The binder covers a patch of beta strands and loops on a MoaD/ThiS family protein from Thermosipho africanus. Valine, leucine, isoleucine and proline make much of this surface nonpolar, while lysine, arginine, asparagine and exposed backbone offer polar partners.

Target sequence: MLVKFVGSIKYLLGKSSIEIDFKGENDLFKQISKKLNKEVLIKIDKENKKTFLIINDTQPIKLSVVILNNGENILRKSKIEDGELAIILPVGGG

The starting design is a helical minibinder of 85 residues: SDEELLEELLPLVEEFARKILERAESEETAEEIAREFLRKVEEKSKSPKALFAAASFVEVLNEIDPKKISPETFEDLFEFQWEQA

The predicted pose of the binder on its target:
């Protein structure tokens, strides 16, 4: 699975993309964390239609993001599928 | 109100998405479609929020393959930038 970092998030993480071995959505962010050598977690609030990325490096950072899986917002998917993931941080460093 | 302005801008986002999804894979064609979208947003509103959201939305789309995005995702990305502006 190719994971792309879109917008200012790539400067925060120091990478524009990573490749992981997709073994289902429950393992996905463990694989991402391993590749980035820092804890990366996701929180989904379906009621308020919000997706958050939590990055633990020197201090925890909570980011409002849009995550696309194969071009579709994960908020409208029943599960994350193998292929591509785009993690998008808004312009302006939100 | 901001909510009323957003509702007035969403049809422009839908039109933009349709033109992008129907076009050939020419960056020059995409750039022309984007400039027209930004012009229409400016004509509809002189709001700095609307102009910033629209410009930011176009920048995000330049980093992804828009032909693989659903039409609803275009609106999601615009609304996302709108909330940050």

All structures and outcomes here are computed, so each verdict reflects a predicted interface and not a measured affinity. Each candidate makes one swap in the baseline, meaning the best binder design so far.

What happens on changing lysine 40 to arginine? Lys40 sits in the binder's second helix and makes no lasting contact with the target.

Prediction: The modelled interface is about as good as before, and the baseline stays. Arg40 also has no steady partner on the target. Binder Phe52 gains a contact with target Gly92, without evident benefit. Trading one positive side chain for another away from the interface probably matters little.

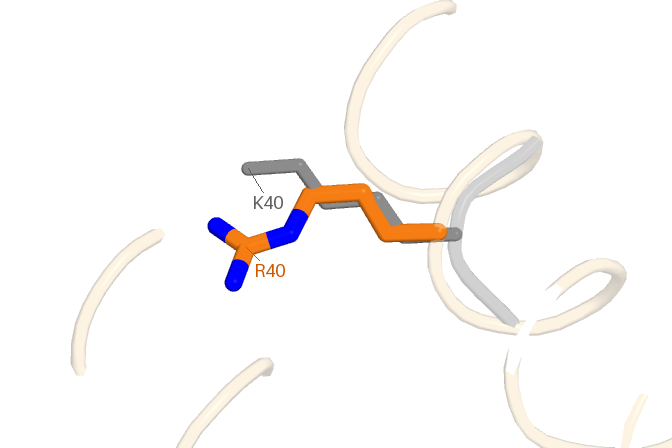
Lysine 40 to arginine, with the old side chain in gray and the new in orange; target residues, blue in the close-ups, are too distant to appear here. The close-ups each come from a single predicted structure, whose polar contacts are dashed; a bond that most other predictions lack is treated as absent in the text.

How does the design respond to threonine 73 to alanine? Thr73, in the fourth helix, rests against target Leu68 and hydrogen bonds to the backbone of target Gly71.

Prediction: This candidate is predicted to bind better and becomes the baseline. Ala73 only grazes those two residues, but binder Ser70 now hydrogen bonds to the Gly71 backbone, and binder Leu77 reaches target Ile88. The smaller side chain may let the helix settle more favorably while a neighbor takes over the hydrogen bond. Alanine also suits a helix better than threonine does.

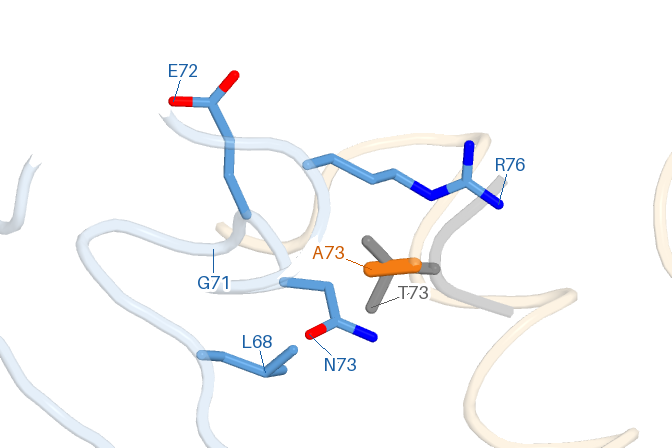
Threonine 73 to alanine, with target Leu68, Gly71, Glu72, Asn73 and Arg76.

What follows from glutamine 81 to histidine? Gln81, farther along the fourth helix, lies against target Pro90.

Prediction: Predicted affinity holds about level, so the swap is not kept. His81 meets the same proline, and in this baseline its ring seems to offer nothing beyond what glutamine supplies.

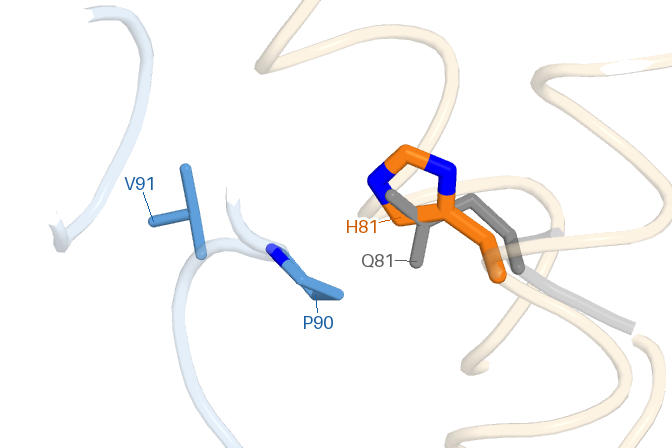
Glutamine 81 to histidine, beside target Pro90 and Val91.

With Ala73 in the binder, what does lysine 40 to arginine do? Lys40 still has no regular contact with the target.

Prediction: Predicted binding is essentially unchanged, and lysine stays. Arg40 again finds no partner, as might be expected for a position outside the interface.

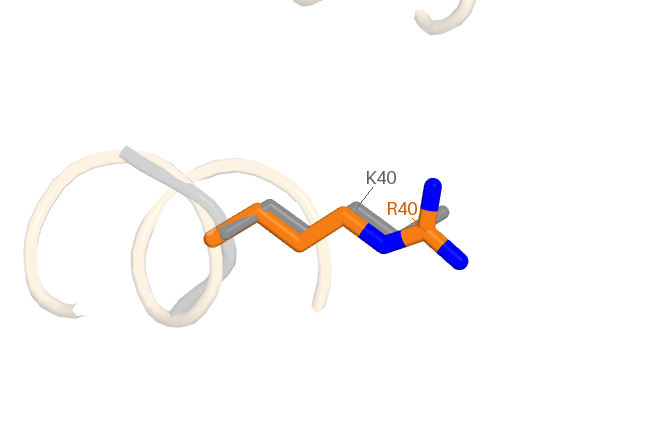
Lysine 40 to arginine, with no target residue near enough to show.

What is the effect of phenylalanine 80 to leucine? From the fourth helix, Phe80 presses against target Ser64, Val65, Val66 and Pro90.

Prediction: The modelled interface improves, and Leu80 joins Ala73 in the baseline. Leucine keeps those partners and adds target Ile88, although binder Glu72 loses its packing against target Arg76. A branched aliphatic side chain may fit this largely nonpolar patch better than a flat ring.

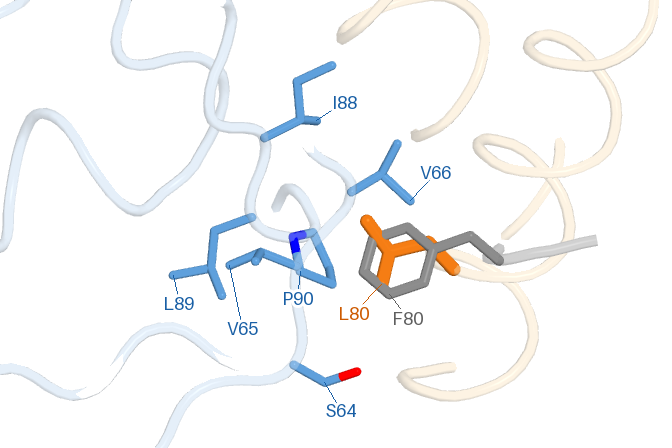
Phenylalanine 80 to leucine, among target Ser64, Val65, Val66, Ile88, Leu89 and Pro90.

How does isoleucine 64 to leucine fare? Binder Ile64, in the loop after the third helix, contacts target Val6.

Prediction: The candidate is predicted to bind about as well as the baseline, which is retained. Leu64 touches Val6 too, suggesting that this contact accepts either branching pattern in a nonpolar side chain of this size.

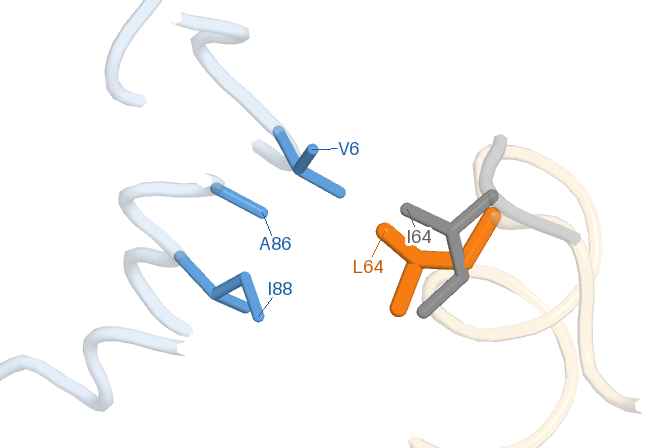
Isoleucine 64 to leucine, near target Val6, Ala86 and Ile88.

What comes of lysine 46 to serine? Lys46 lies in a binder loop and has no consistent partner on the target.

Prediction: There is no clear shift in predicted affinity, and the swap is set aside. Ser46 does not engage the target either, so the lysine's length and charge appear to contribute little to the interface.

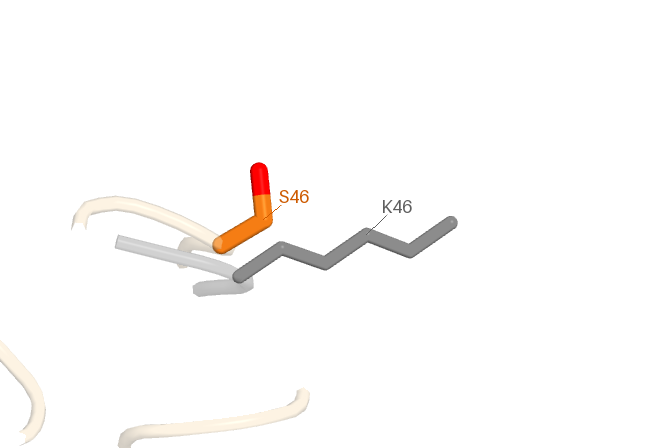
Lysine 46 to serine, with no target residue in drawing range.

What does glutamate 72 to proline do? Binder Glu72, near the start of the fourth helix, only brushes target Arg76.

Prediction: Modelled binding stays much the same, as does the baseline. Pro72 brushes Arg76 in turn. Proline often disrupts a helix but is tolerated in the first turn, which may explain why it does no evident harm here. The glutamate's charge seems dispensable.

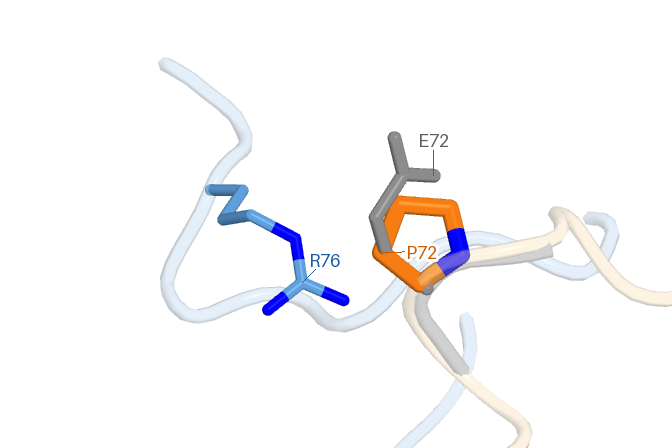
Glutamate 72 to proline, next to target Arg76.

How does valine 60 to serine affect the complex? Val60 belongs to the third helix and, in the current baseline, leans on target Val91.

Prediction: The swap is predicted to destabilize the complex and is dropped. Ser60 makes only glancing contact with target Val6 and Pro90, and binder Gln84 loses its packing against Pro90. A small polar side chain probably covers this nonpolar surface less well than valine.

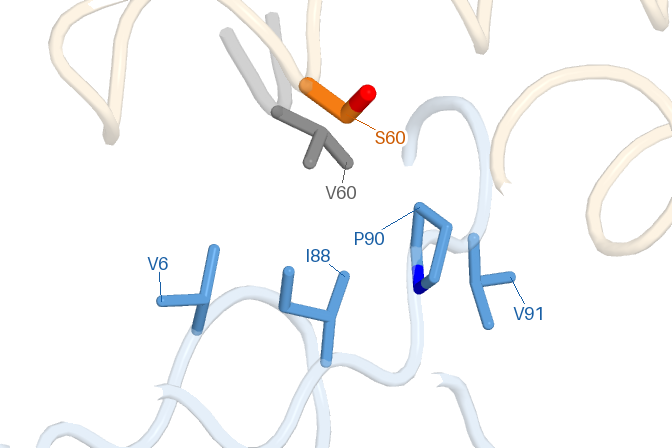
Valine 60 to serine, with target Val6, Ile88, Pro90 and Val91.

What happens with aspartate 76 to tyrosine? Binder Asp76, in the fourth helix, hydrogen bonds to target Asn73 and forms a salt bridge with target Arg76.

Prediction: Predicted binding is far weaker, and aspartate stays. The binder cannot be placed reliably on the target, so no new contacts can be described. Tyrosine removes the negative charge and puts a bulky ring where a short side chain made polar contacts, and both changes may contribute.

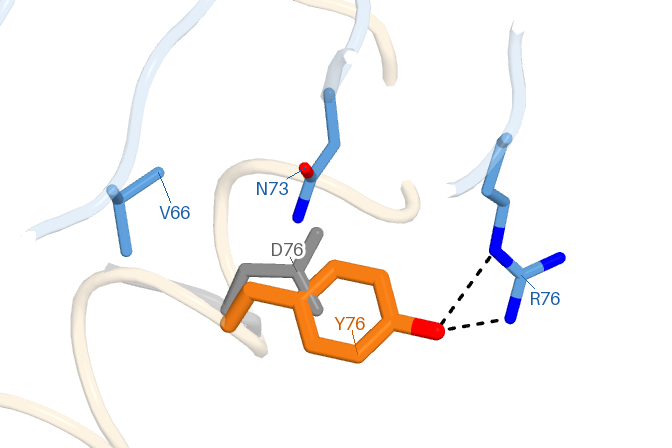
Aspartate 76 to tyrosine, with target Val66, Asn73 and Arg76.

And what of aspartate 76 to alanine? The binder residue being replaced is the same partner of target Asn73 and Arg76.

Prediction: Predicted affinity falls, so the baseline stands. Ala76 has only faint contact with target Val66 and Asn73, and binder Ser70 loses its hydrogen bond to target Gly71. Binder Glu72 picks up a hydrogen bond to Asn73, plus packing and a salt bridge with Arg76, but does not make up the difference. Since alanine adds no bulk, aspartate's own polar contacts seem to matter, and tyrosine's larger penalty may reflect crowding as well.

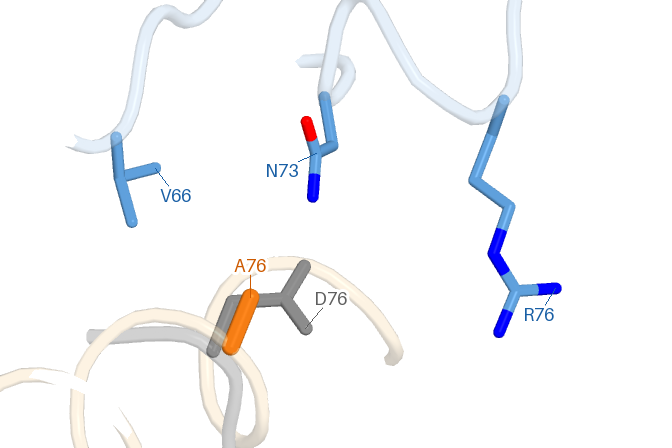
Aspartate 76 to alanine, with target Val66, Asn73 and Arg76.

What results from glutamine 81 to leucine? In the current baseline, Gln81 lies against target Pro90 and also hydrogen bonds to the backbone of target Val91.

Prediction: The modelled interface deteriorates, and the swap is discarded. Leu81 keeps the proline contact but cannot make the hydrogen bond, while binder Glu72 regains packing against target Arg76. A wholly nonpolar side chain may be poorly suited to a spot beside exposed target backbone.

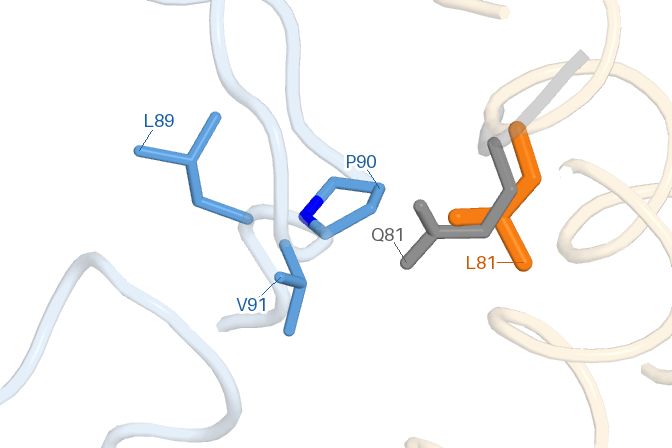
Glutamine 81 to leucine, beside target Leu89, Pro90 and Val91.

How does leucine 80 to tryptophan turn out? Leu80 contacts target Ser64, Val65, Val66, Ile88 and Pro90.

Prediction: This candidate is predicted to bind worse, and leucine remains. Trp80 keeps all those partners, reaches target Leu89 and hydrogen bonds to Ser64, and binder Glu72 settles against target Arg76. The added contacts do not explain the decline. Because leucine also outperforms phenylalanine, a reasonable inference is that large aromatic rings fit awkwardly here, however much surface they touch.

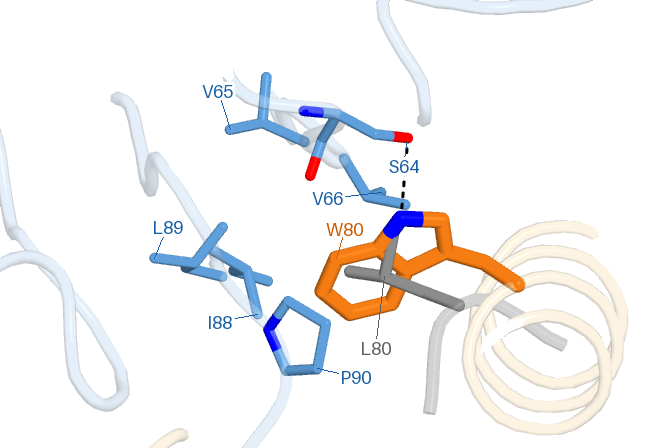
Leucine 80 to tryptophan, among target Ser64, Val65, Val66, Ile88, Leu89 and Pro90.

With Leu80 in the binder, what does glutamine 81 to histidine do? Gln81 touches target Pro90 and hydrogen bonds to the backbone of target Val91.

Prediction: Predicted affinity rises, and His81 enters the baseline. It keeps the Pro90 contact without the Val91 hydrogen bond, while binder Gln84 gains a hydrogen bond to the backbone of target Ser64. Losing the Val91 bond therefore cannot alone explain leucine's result at position 81; histidine's polar ring may suit both the proline and the nearby backbone. This swap was neutral when the binder differed only in having Phe80, so its value appears to depend on that neighbor.

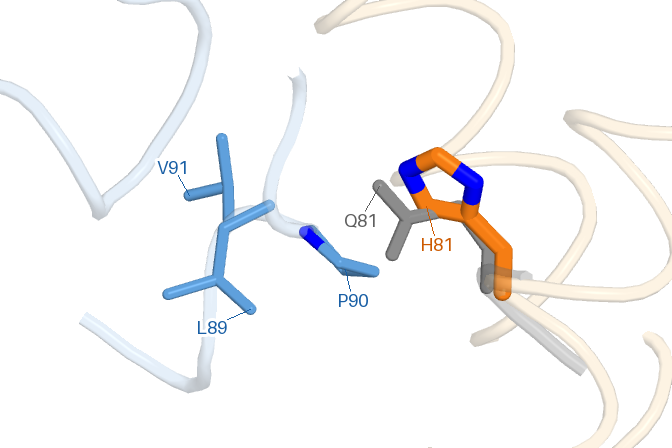
Glutamine 81 to histidine, beside target Leu89, Pro90 and Val91.

In this baseline, how does valine 60 to serine fare? Val60 now makes only light contact with target Val6, Gly7, Ile88, Pro90 and Val91.

Prediction: Predicted binding is weaker, and valine is retained. Ser60 skims just Val6 and Ile88. Even loose nonpolar coverage may be useful, or valine may support the binder's own fold; contacts this light cannot settle the matter.

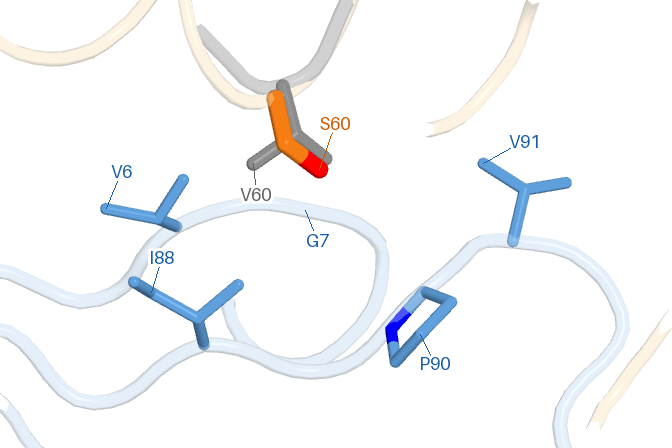
Valine 60 to serine, with target Val6, Gly7, Ile88, Pro90 and Val91.

What does isoleucine 64 to leucine do now that the binder carries His81? Ile64 still rests on target Val6.

Prediction: The modelled interface neither gains nor loses appreciably, and isoleucine stays. Leu64 preserves the Val6 contact, again suggesting that the two isomers serve equally well.

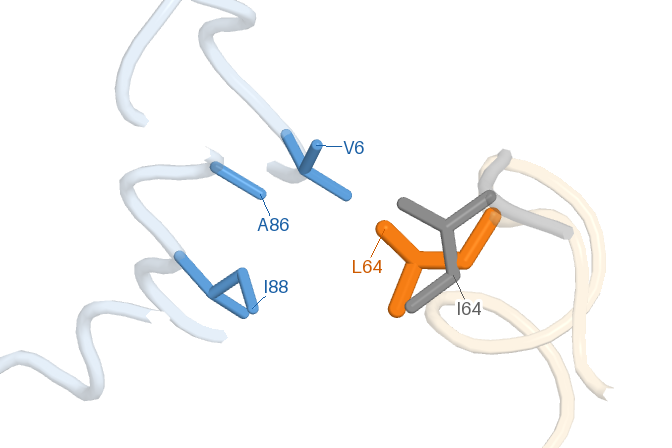
Isoleucine 64 to leucine, near target Val6, Ala86 and Ile88.

How does the same baseline respond to lysine 46 to serine? Lys46, in its loop, has no sustained contact with the target.

Prediction: The swap leaves predicted affinity about where it was and is not adopted. Ser46 likewise stays out of the interface, which probably accounts for the lack of effect.

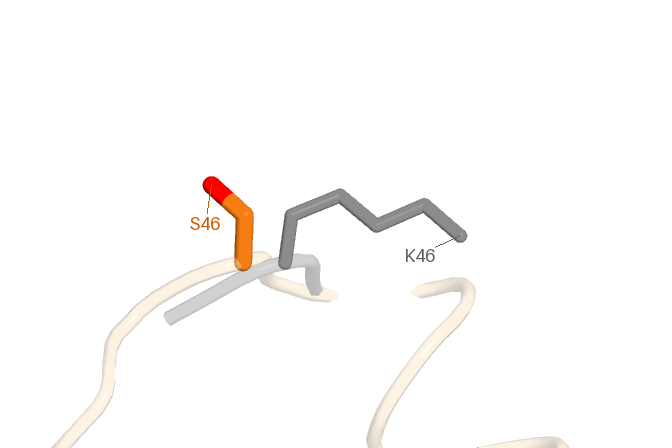
Lysine 46 to serine, with no target residue close enough to appear.

The best design overall combines threonine 73 to alanine, phenylalanine 80 to leucine and glutamine 81 to histidine. It is predicted to bind far better than the starting design, and its interface is modelled with confidence.

Final sequence: SDEELLEELLPLVEEFARKILERAESEETAEEIAREFLRKVEEKSKSPKALFAAASFVEVLNEIDPKKISPEAFEDLFELHWEQA

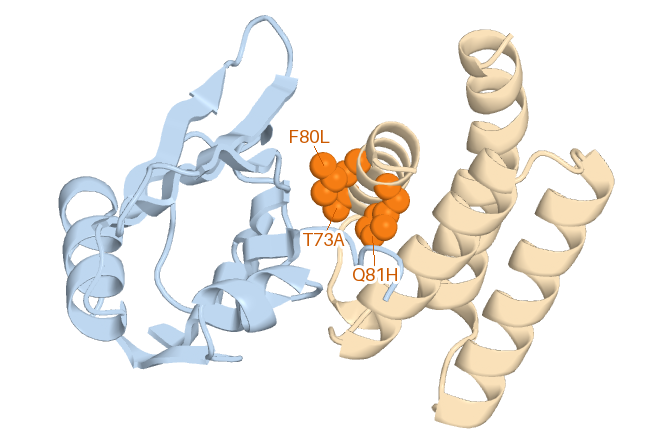
The whole final complex, with the target in pale blue, the binder in pale orange and the side chains that differ from the start as orange spheres.

The predictions favor a binder whose fourth helix lays moderately sized nonpolar side chains across the target's strands. Binder Leu77 covers target Val66 and Ile88, while binder Leu80 covers target Ser64, Val65, Val66 and Pro90. A small alanine at binder position 73 suits target Leu68, with binder Ser70 hydrogen bonding to the backbone of target Gly71. Alongside Leu80, histidine is the preferred residue tried at position 81, facing target Pro90. Nonpolar side chains at binder positions 60 and 64 extend the coverage toward target Val6.

Around this core, the predictions favor a short acidic side chain at binder position 76, paired with target Asn73 and Arg76. The final model also has salt bridges from binder Glu63 to target Lys10 and from binder Glu83 to target Lys50, and a hydrogen bond from binder Gln84 to the backbone of target Ser64, though no swap tests these directly. The substitutions tried at binder positions 40, 46, 64 and 72 make little predicted difference. The choices to avoid, according to the models, are serine at 60, alanine and especially tyrosine at 76, large aromatic rings at 80 and leucine at 81.